# Fitting an antibody Fv to an actinomycete N-acetyltransferase

The most distinctive residue of this site was an arginine at the end of a helix, which the starting Fv approached with both its heavy chain (HC) and its light chain (LC). The target was an N-acetyltransferase from Actinomycetes. All structures and outcomes here came from computer prediction, and real binding could differ.

Target sequence: MTSQGTEESGTSDVSVTNDEAGQQYTASLDGESVGTAAYERSGDSIVFTHTVVEPAAEGRGVGSALVRHALDEAREQQLTVVPKCQFVAAYIERHPEYQDLTN

Starting Fv: VH: EVQLVESGGGLVQPGGSLRLSCEASEIDFNDEAYNWVRQAPGKGLEWVSIITDAGYTQYADSVKGRFTISRDNSKNTMYLQMNSLRAEDTAVYYCAREDLGIPLAFWGQGTLVTVSS VL: QSVLTQPPSVSAAPGQKVTISCSGSSSNIGSMFVSWYQQLPGTAPKLLIYDDSNRLSGIPDRFSGSKSGTSATLGITGLQTGDEADYYCGTWDTSLHGDVFGGGTKLTVL

In silico complex, binder last:
């Protein structure tokens, strides 16, 4: 049984991790850091303050990947999200399933 | 590659109903938001509806109360139930998919709905 | 009438440059990100630009997007005859709670 095709279509190359020491989510593409979503923790709240995406990562959806990952993790940790960053605010506007996080 | 195939279009009388389908070819169907966008003959694009991966929906004011978007994740298919159809609903209806948060990143080829007596 | 305003047509010779404007309001372009779509004759729309200025993978860098205030612009340099198409701007509108589009701009390459 071969479970491995030769195709890699349908798999995202963007990976996101939480750099807790730096207080930011970091997106990587092909092993290179290409974007960050900075935050500040305040008790049970996470305040997203700034999102930076490197121009070299154009066309890969880095900003949206950062925001999706960060919001899913905030839900997992039962945090209240304060979207001071335009990327986060715009994403929530289009995906109202995250609006319960912004009480 | 992502492929979106719409079906279910046809000729219908005013006041009638149709159900459109959009079948997706990718295994991550459950993780993405899907949209219907329509284009009347010779006219521009008009957004109709969205359904998110979590099942939340929004509708253009012009279709609220008459159209219902839904999804069946086991069939990788999104639907648009169109009731109380009017002449101004005549259009090509496109399925469009979000890709990792990029809105309307992939489009199908469309299915024609004609509402005429 | 479309929510976003675009010129109905633009034209230029091969090799030249054009810009296509898209005018909106604080509830759409002024607060949400703009996308640009190309619709070649007889085909479905295709995404070119998202998040105001980001090119989708595979889109040549002679296509560019920018935004200032409540207006957005698509720039196309080095025009080719294959660029003849209708071009639409689109974005989310926070008052209407949905996507809105411009009326489209027909590009003719003479």
């Amino acid at each position: 049984m071969t479970s491995q095709g030769t195709e890699e279509s349908g798999t995202s190359d963007v990976s996101v991790t939480n750099d807790e020491a730096g207080q930011q989510y970091t997106a990587s593409l092909d092993g290179e850091s290409v974007g960050t979503a900075a935050y500040e923790r305040s008790g049970d709240s996470i305040v997203f303050t700034h999102t930076v995406v490197e121009p070299a990562a154009e066309g890969r959806g880095v900003g949206s990947a950062l925001v999706r990952h960060a919001l899913d993790e905030a839900r997992e940790q039962q945090l209240t999200v304060v979207p001071k960053c335009q990327f986060v605010a715009a994403y929530i506007e289009r995906h109202p399933e995250y609006q319960d996080l912004t009480n | 590659e992502v492929q979106l195939v719409e079906s279910g279009g046809g000729l219908v009388q005013p006041g009638g109903s149709l159900r459109l389908s959009c079948e997706a070819s990718e295994i991550d169907f459950n993780d993405e938001a899907y949209n219907w966008v329509r284009q009347a003959p010779g006219k521009g694009l008009e957004w109709v509806s969205i359904i998110t991966d979590a099942g939340y929906t929004q509708y253009a004011d012009s279709v609220k109360g008459r159209f219902t978007i839904s999804r069946d994740n086991s069939k990788n298919t999104m639907y648009l139930q169109m009731n109380s159809l009017r002449a101004e609903d005549t259009a090509v209806y496109y399925c469009a998919r979000e890709d990792l948060g990029i809105p309307l990143a992939f489009w199908g080829q469309g299915t024609l709905v004609t509402v005429s007596s | 009438q479309s929510v976003l305003t675009q010129p109905p047509s633009v034209s230029a010779a091969p090799g030249q440059k054009v810009t296509i404007s898209c005018s909106g309001s604080s509830s759409n372009i002024g607060s949400m990100f703009v996308s640009w779509y190309q619709q070649l004759p007889g085909t479905a729309p295709k995404l070119l630009i998202y998040d105001d200025s980001n090119r989708l993978s595979g889109i040549p860098d002679r296509f560019s997007g920018s935004k200032s205030g409540t207006s957005a612009t698509l720039g196309i340099t080095g025009l080719q005859t294959g660029d003849e198409a209708d071009y639409y701007c689109g974005t989310w509108d926070t008052s209407l709670h949905g996507d809105v589009f411009g009326g489209g701009t027909k590009l003719t390459v003479l």

Numbering runs sequentially along each chain rather than by an antibody scheme. Binder residues carry HC or LC, and unprefixed residues belong to the target, such as that arginine, R94. Each candidate was built on and compared with the baseline, the best design up to that point.

## The polar patch at R68, R94 and H95

The first candidate combined E to Q at HC position 32 with E to A at HC position 98, and it was a far poorer predicted binder. HC E32, in CDR-H1, had formed a salt bridge with R68, while HC E98, in CDR-H3, had rested against H95 and hydrogen-bonded to it. With both acids gone, the Fv could not be placed reliably. Either loss could have been responsible, and neither edit was kept.

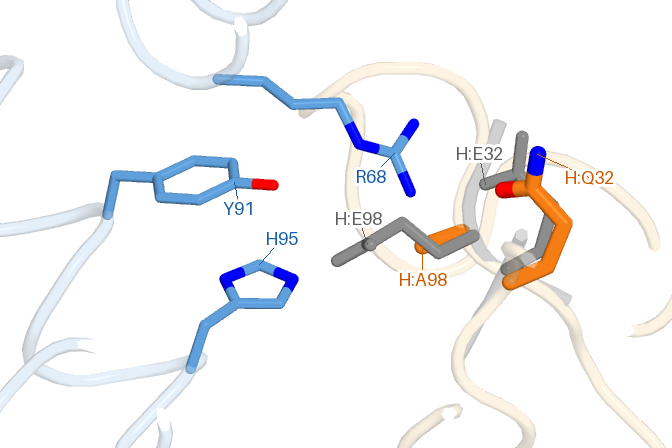
E to Q at HC position 32 and E to A at HC position 98, overlaid on the earlier pose near R68, Y91 and H95, with old side chains gray, new ones orange and target residues blue. These views use one predicted model apiece and draw its polar contacts as dashes; some don't hold up in repeat predictions, and the text doesn't count them.

With E to P at HC position 98 and L to T at LC position 56, computed binding went down sharply. Again no dependable complex emerged. LC L56, in CDR-L2, had only grazed G59, so suspicion fell mainly on the proline, which cannot replace the hydrogen bond to H95 and also constrains the backbone. Both edits were dropped.

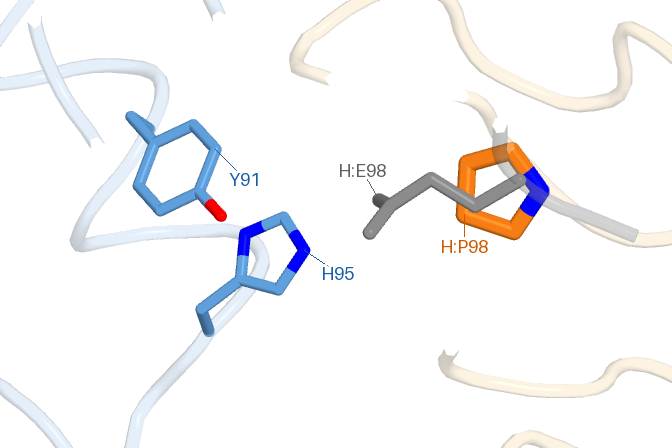
E to P at HC position 98, overlaid on the earlier pose beside Y91 and H95.

Pairing D to N at HC position 28 with D to Q at LC position 99 was predicted to be harmful. HC position 28 brushed G10 with either side chain. The clearer change was in CDR-L3, where the salt bridge from LC D99 to R94 dwindled to a faint contact. The backbone of HC G101 gained a hydrogen bond to R94, apparently too little to make up for the charge, and the baseline stood.

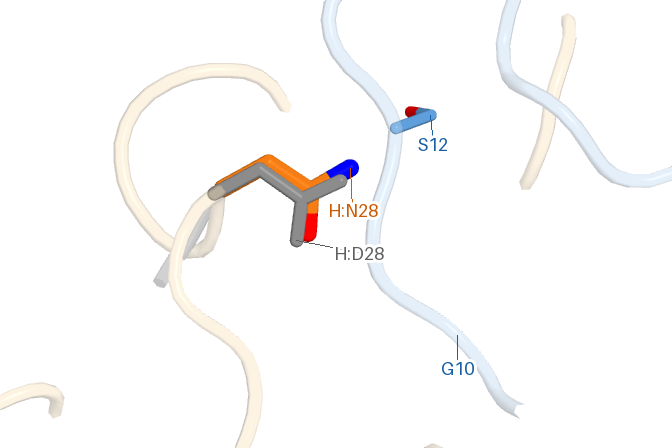
D to N at HC position 28 near G10 and S12, with the old binder overlaid on the new pose.

Next came E to D at HC position 98 and L to R at LC position 56, which came out ahead in the prediction. The shorter acid traded its contact with H95 for a salt bridge to R94. That arginine also gained a hydrogen bond from HC N35 and a contact with HC I50. LC R56 found no consistent partner at this stage, so the aspartate seemed the likelier contributor, though it was not tested alone. Both edits entered the baseline.

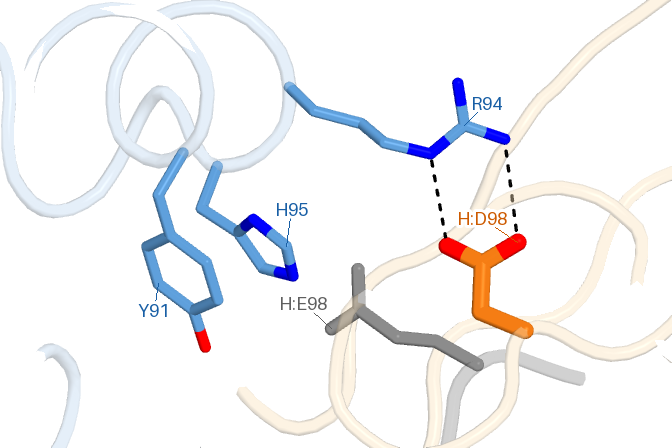
E to D at HC position 98, with Y91, R94 and H95.

L to I at HC position 104 was predicted to be harmless, but no help. Both isomers sat at the fringe of R94. Elsewhere, HC V2 met G59 and HC L100 met G63, while HC I50 lost R94. The edit was not retained.

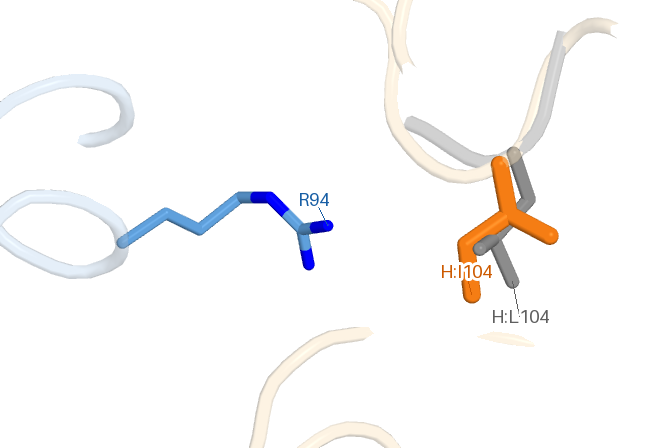
L to I at HC position 104 beside R94, with the old binder overlaid on the new pose.

After D to L at LC position 99, predicted binding was much weaker. This lone edit removed a salt bridge to R94, and the modelled complex became too uncertain to interpret. Together with the earlier glutamine, it suggested that this position needed a negative charge, even with HC D98 serving the same arginine. The aspartate stayed.

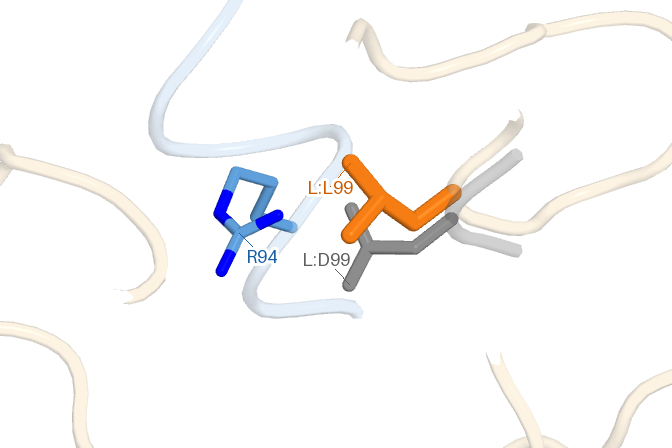
D to L at LC position 99, next to R94.

## CDR-H2 and the edge at E97

A candidate carrying T to V at HC position 52 and R to P at LC position 56 fell far behind in the prediction. HC T52 had lain against H95 and E97 and hydrogen-bonded to E97, whereas LC R56 had lacked a regular contact. Valine has threonine's shape without its hydroxyl, which might explain why no trustworthy pose remained. The proline could also have distorted CDR-L2. Neither edit was carried forward.

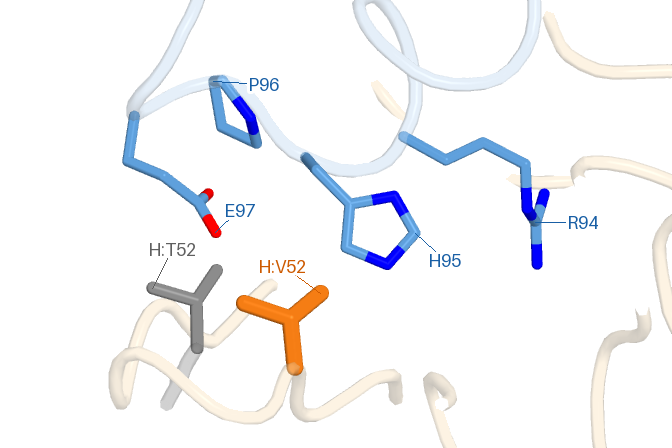
T to V at HC position 52, with R94, H95, P96 and E97.

Computed binding held roughly level with D to Y at HC position 53 and Y to N at LC position 50. The first edit removed an acid from beside the similarly charged E97. The second removed a framework tyrosine that had covered G59 and hydrogen-bonded to its backbone. Neither replacement engaged the target consistently, and the Fv settled in a different position. A benefit and a cost may have cancelled, and the baseline was unchanged.

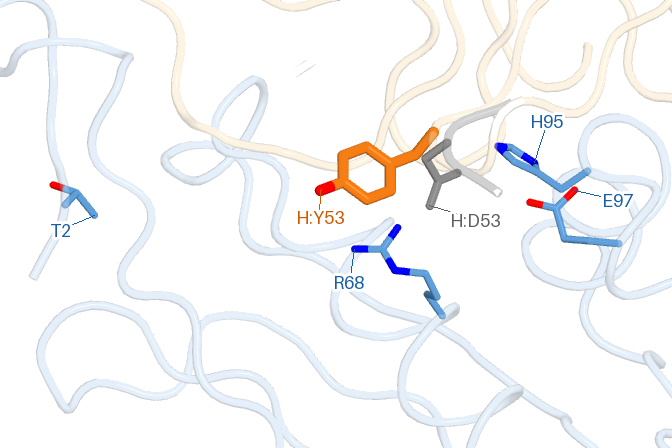
D to Y at HC position 53, with R68, H95 and E97.

## CDR-H3 and its surroundings

On its own, L to N at HC position 100 made a better predicted binder. The leucine had offered a backbone hydrogen bond to S64. Asparagine instead nestled against G61 and hydrogen-bonded to the backbone of V62 and G63. Those residues begin a helix, where backbone groups often lack partners, so a small polar side chain plausibly suited the spot better than a hydrocarbon. This became the baseline.

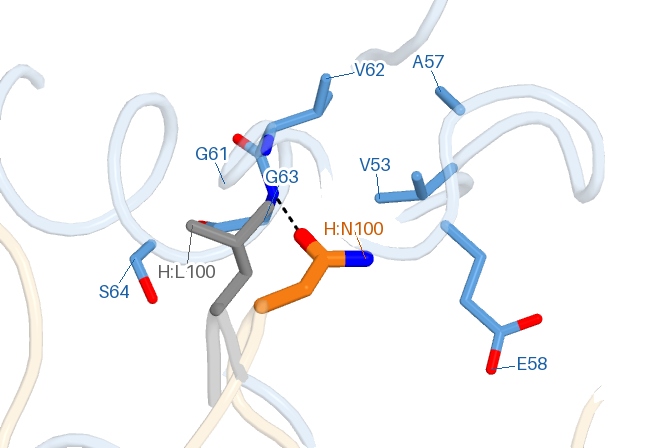
L to N at HC position 100 near G61, V62, G63 and S64, with the old binder overlaid on the new pose.

Predicted binding was weaker when D to L at HC position 99 accompanied G to E at HC position 101. The former stayed on the margin of G59. At the latter, glycine's backbone hydrogen bond to S64 gave way to a glutamate pressed against F87 and Y91. Putting a charge against aromatic rings may have been costly, as may losing glycine's flexibility, but the two edits were not separated. Both were discarded.

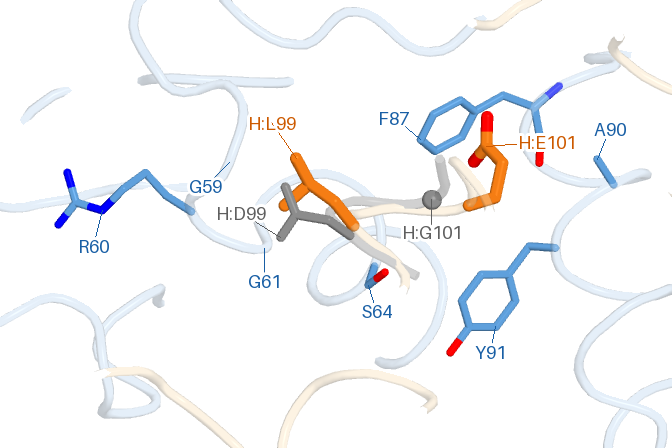
D to L at HC position 99 and G to E at HC position 101, with G59, S64, F87 and Y91.

Y to H at HC position 56, together with S to Y at LC position 57, sent computed binding down. The histidine still lay over P96 and E97, and LC position 57 still only skimmed E58. However, HC Q58 lost its contact with P96, and HC G101 lost its backbone hydrogen bond to S64. The smaller ring may have supported that edge less well, although the contacts did not single out either edit. Neither was kept.

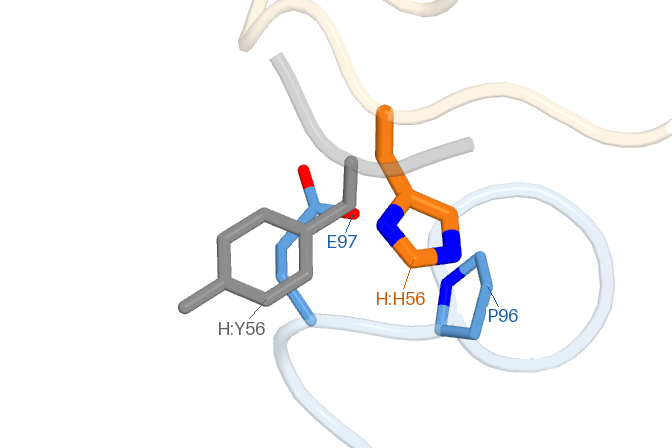
Y to H at HC position 56, against P96 and E97.

L to I at HC position 104 was tried again on the newer baseline, and predicted binding hardly moved. Its contact with R94 remained marginal. HC F106 reached G59, HC D99 came up against the similarly charged E58, and the bond from HC G101 to S64 disappeared. The leucine stayed.

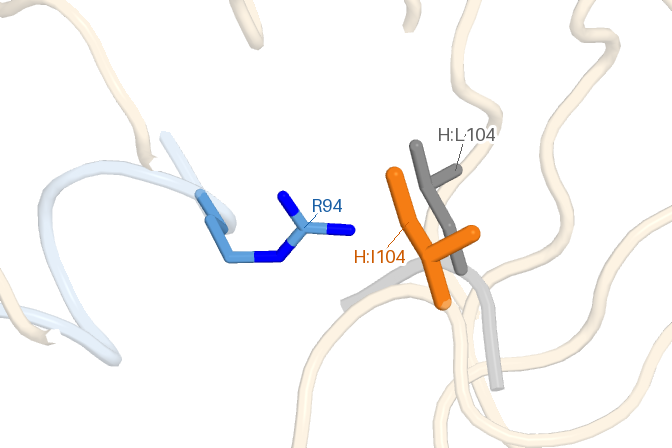
L to I at HC position 104, near R94.

The combination of P to V at HC position 103 and L to I at HC position 104 was a far better predicted binder. HC P103 had leaned on R94, yet both new residues made only glancing contact with it. The gains lay earlier in the loop: HC N100 moved its packing from G61 to G63 and F87, and HC I102 also reached F87. Removing the proline may have let CDR-H3 settle onto that aromatic surface. Isoleucine alone had twice been neutral, which pointed to the valine or to cooperation between the two. Both joined the baseline.

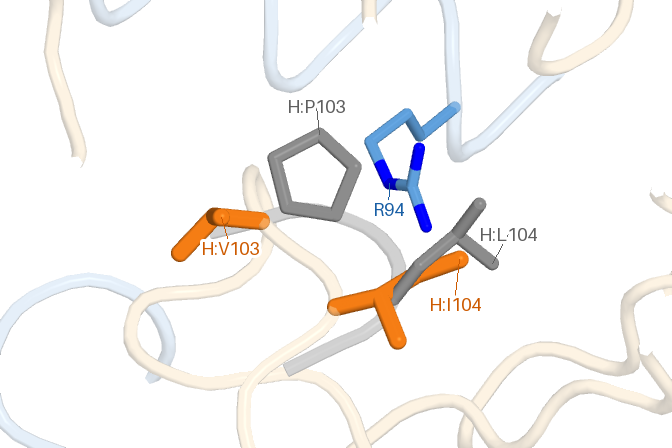
P to V at HC position 103 and L to I at HC position 104, beside R94.

## The flanks at R68 and Q86

D to E at HC position 53 came out about even in the prediction. By now the aspartate formed a salt bridge with R68, while still sitting near E97. The longer glutamate kept that bridge, lay along R68 and hydrogen-bonded to Y91 and H95, but HC A54 lost its contact with E97. The extra bonds brought no clear predicted gain, and the edit was left out.

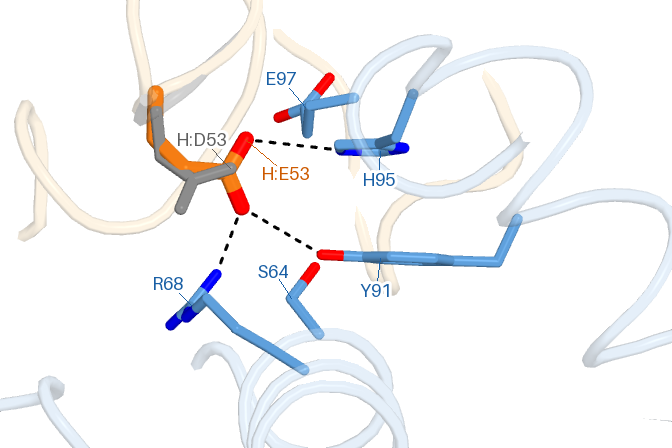
D to E at HC position 53, with R68, Y91, H95 and E97.

F to G at LC position 33 plus T to I at LC position 94 was predicted to be harmless. The CDR-L1 phenylalanine had covered Q86 and F87, while glycine scarcely reached Q86. LC position 94 kept its contact with E93. New contacts may have compensated for the ring: LC D51 hydrogen-bonded to Q86, LC M32 met A89 and HC N100 met V53, although LC Y50 lost a hydrogen bond to E58. The baseline remained.

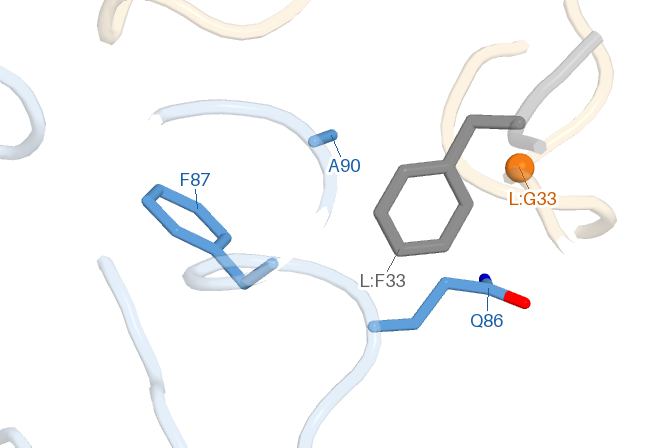
F to G at LC position 33, with Q86, F87 and A90.

With F to W at LC position 33 and R to L at LC position 55, predicted binding was much the same. Tryptophan preserved the packing against Q86 and F87 and added a hydrogen bond to Q86, while LC position 55 remained peripheral to E58. Like the glycine, this suggested that size mattered little at LC position 33. Neither edit was adopted.

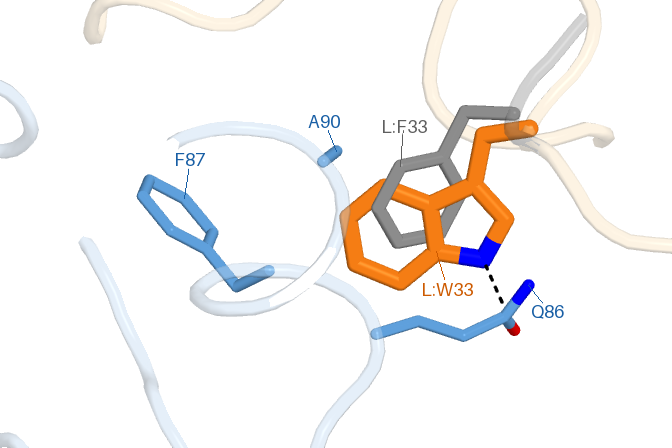
F to W at LC position 33, with Q86, F87 and A90.

## The interface as a whole

The best design was a far better predicted binder than the start, with a confidently modelled interface. It carried E to D at HC position 98, L to N at HC position 100, P to V at HC position 103, L to I at HC position 104 and L to R at LC position 56. In this complex, LC R56 had found a salt bridge with E58.

Final Fv: VH: EVQLVESGGGLVQPGGSLRLSCEASEIDFNDEAYNWVRQAPGKGLEWVSIITDAGYTQYADSVKGRFTISRDNSKNTMYLQMNSLRAEDTAVYYCARDDNGIVIAFWGQGTLVTVSS VL: QSVLTQPPSVSAAPGQKVTISCSGSSSNIGSMFVSWYQQLPGTAPKLLIYDDSNRRSGIPDRFSGSKSGTSATLGITGLQTGDEADYYCGTWDTSLHGDVFGGGTKLTVL

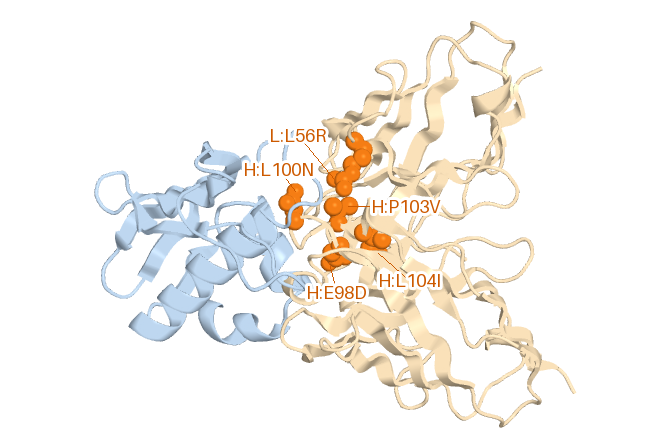
The whole final complex, with the target pale blue, the binder pale orange and side chains that differ from the start as orange spheres.

Above all, the predictions favored acids around R94: aspartate at LC position 99 and, on less direct evidence, at HC position 98. They also favored a small polar side chain at HC position 100 for the backbone near G63, and valine with isoleucine at HC positions 103 and 104, with HC I102 lying against F87, A90 and Y91.

Paired edits gave more tentative support for keeping an acid at HC position 32, a hydroxyl at HC position 52 for E97, tyrosine at HC position 56 over P96, and glycine at HC position 101. HC position 53 and LC position 33 appeared tolerant, and extra hydrogen bonds there earned little. The changes to avoid, by these predictions, were neutralizing the acids that faced R94 and, less certainly, introducing proline at HC position 98 or LC position 56, or burying a charge against F87 and Y91.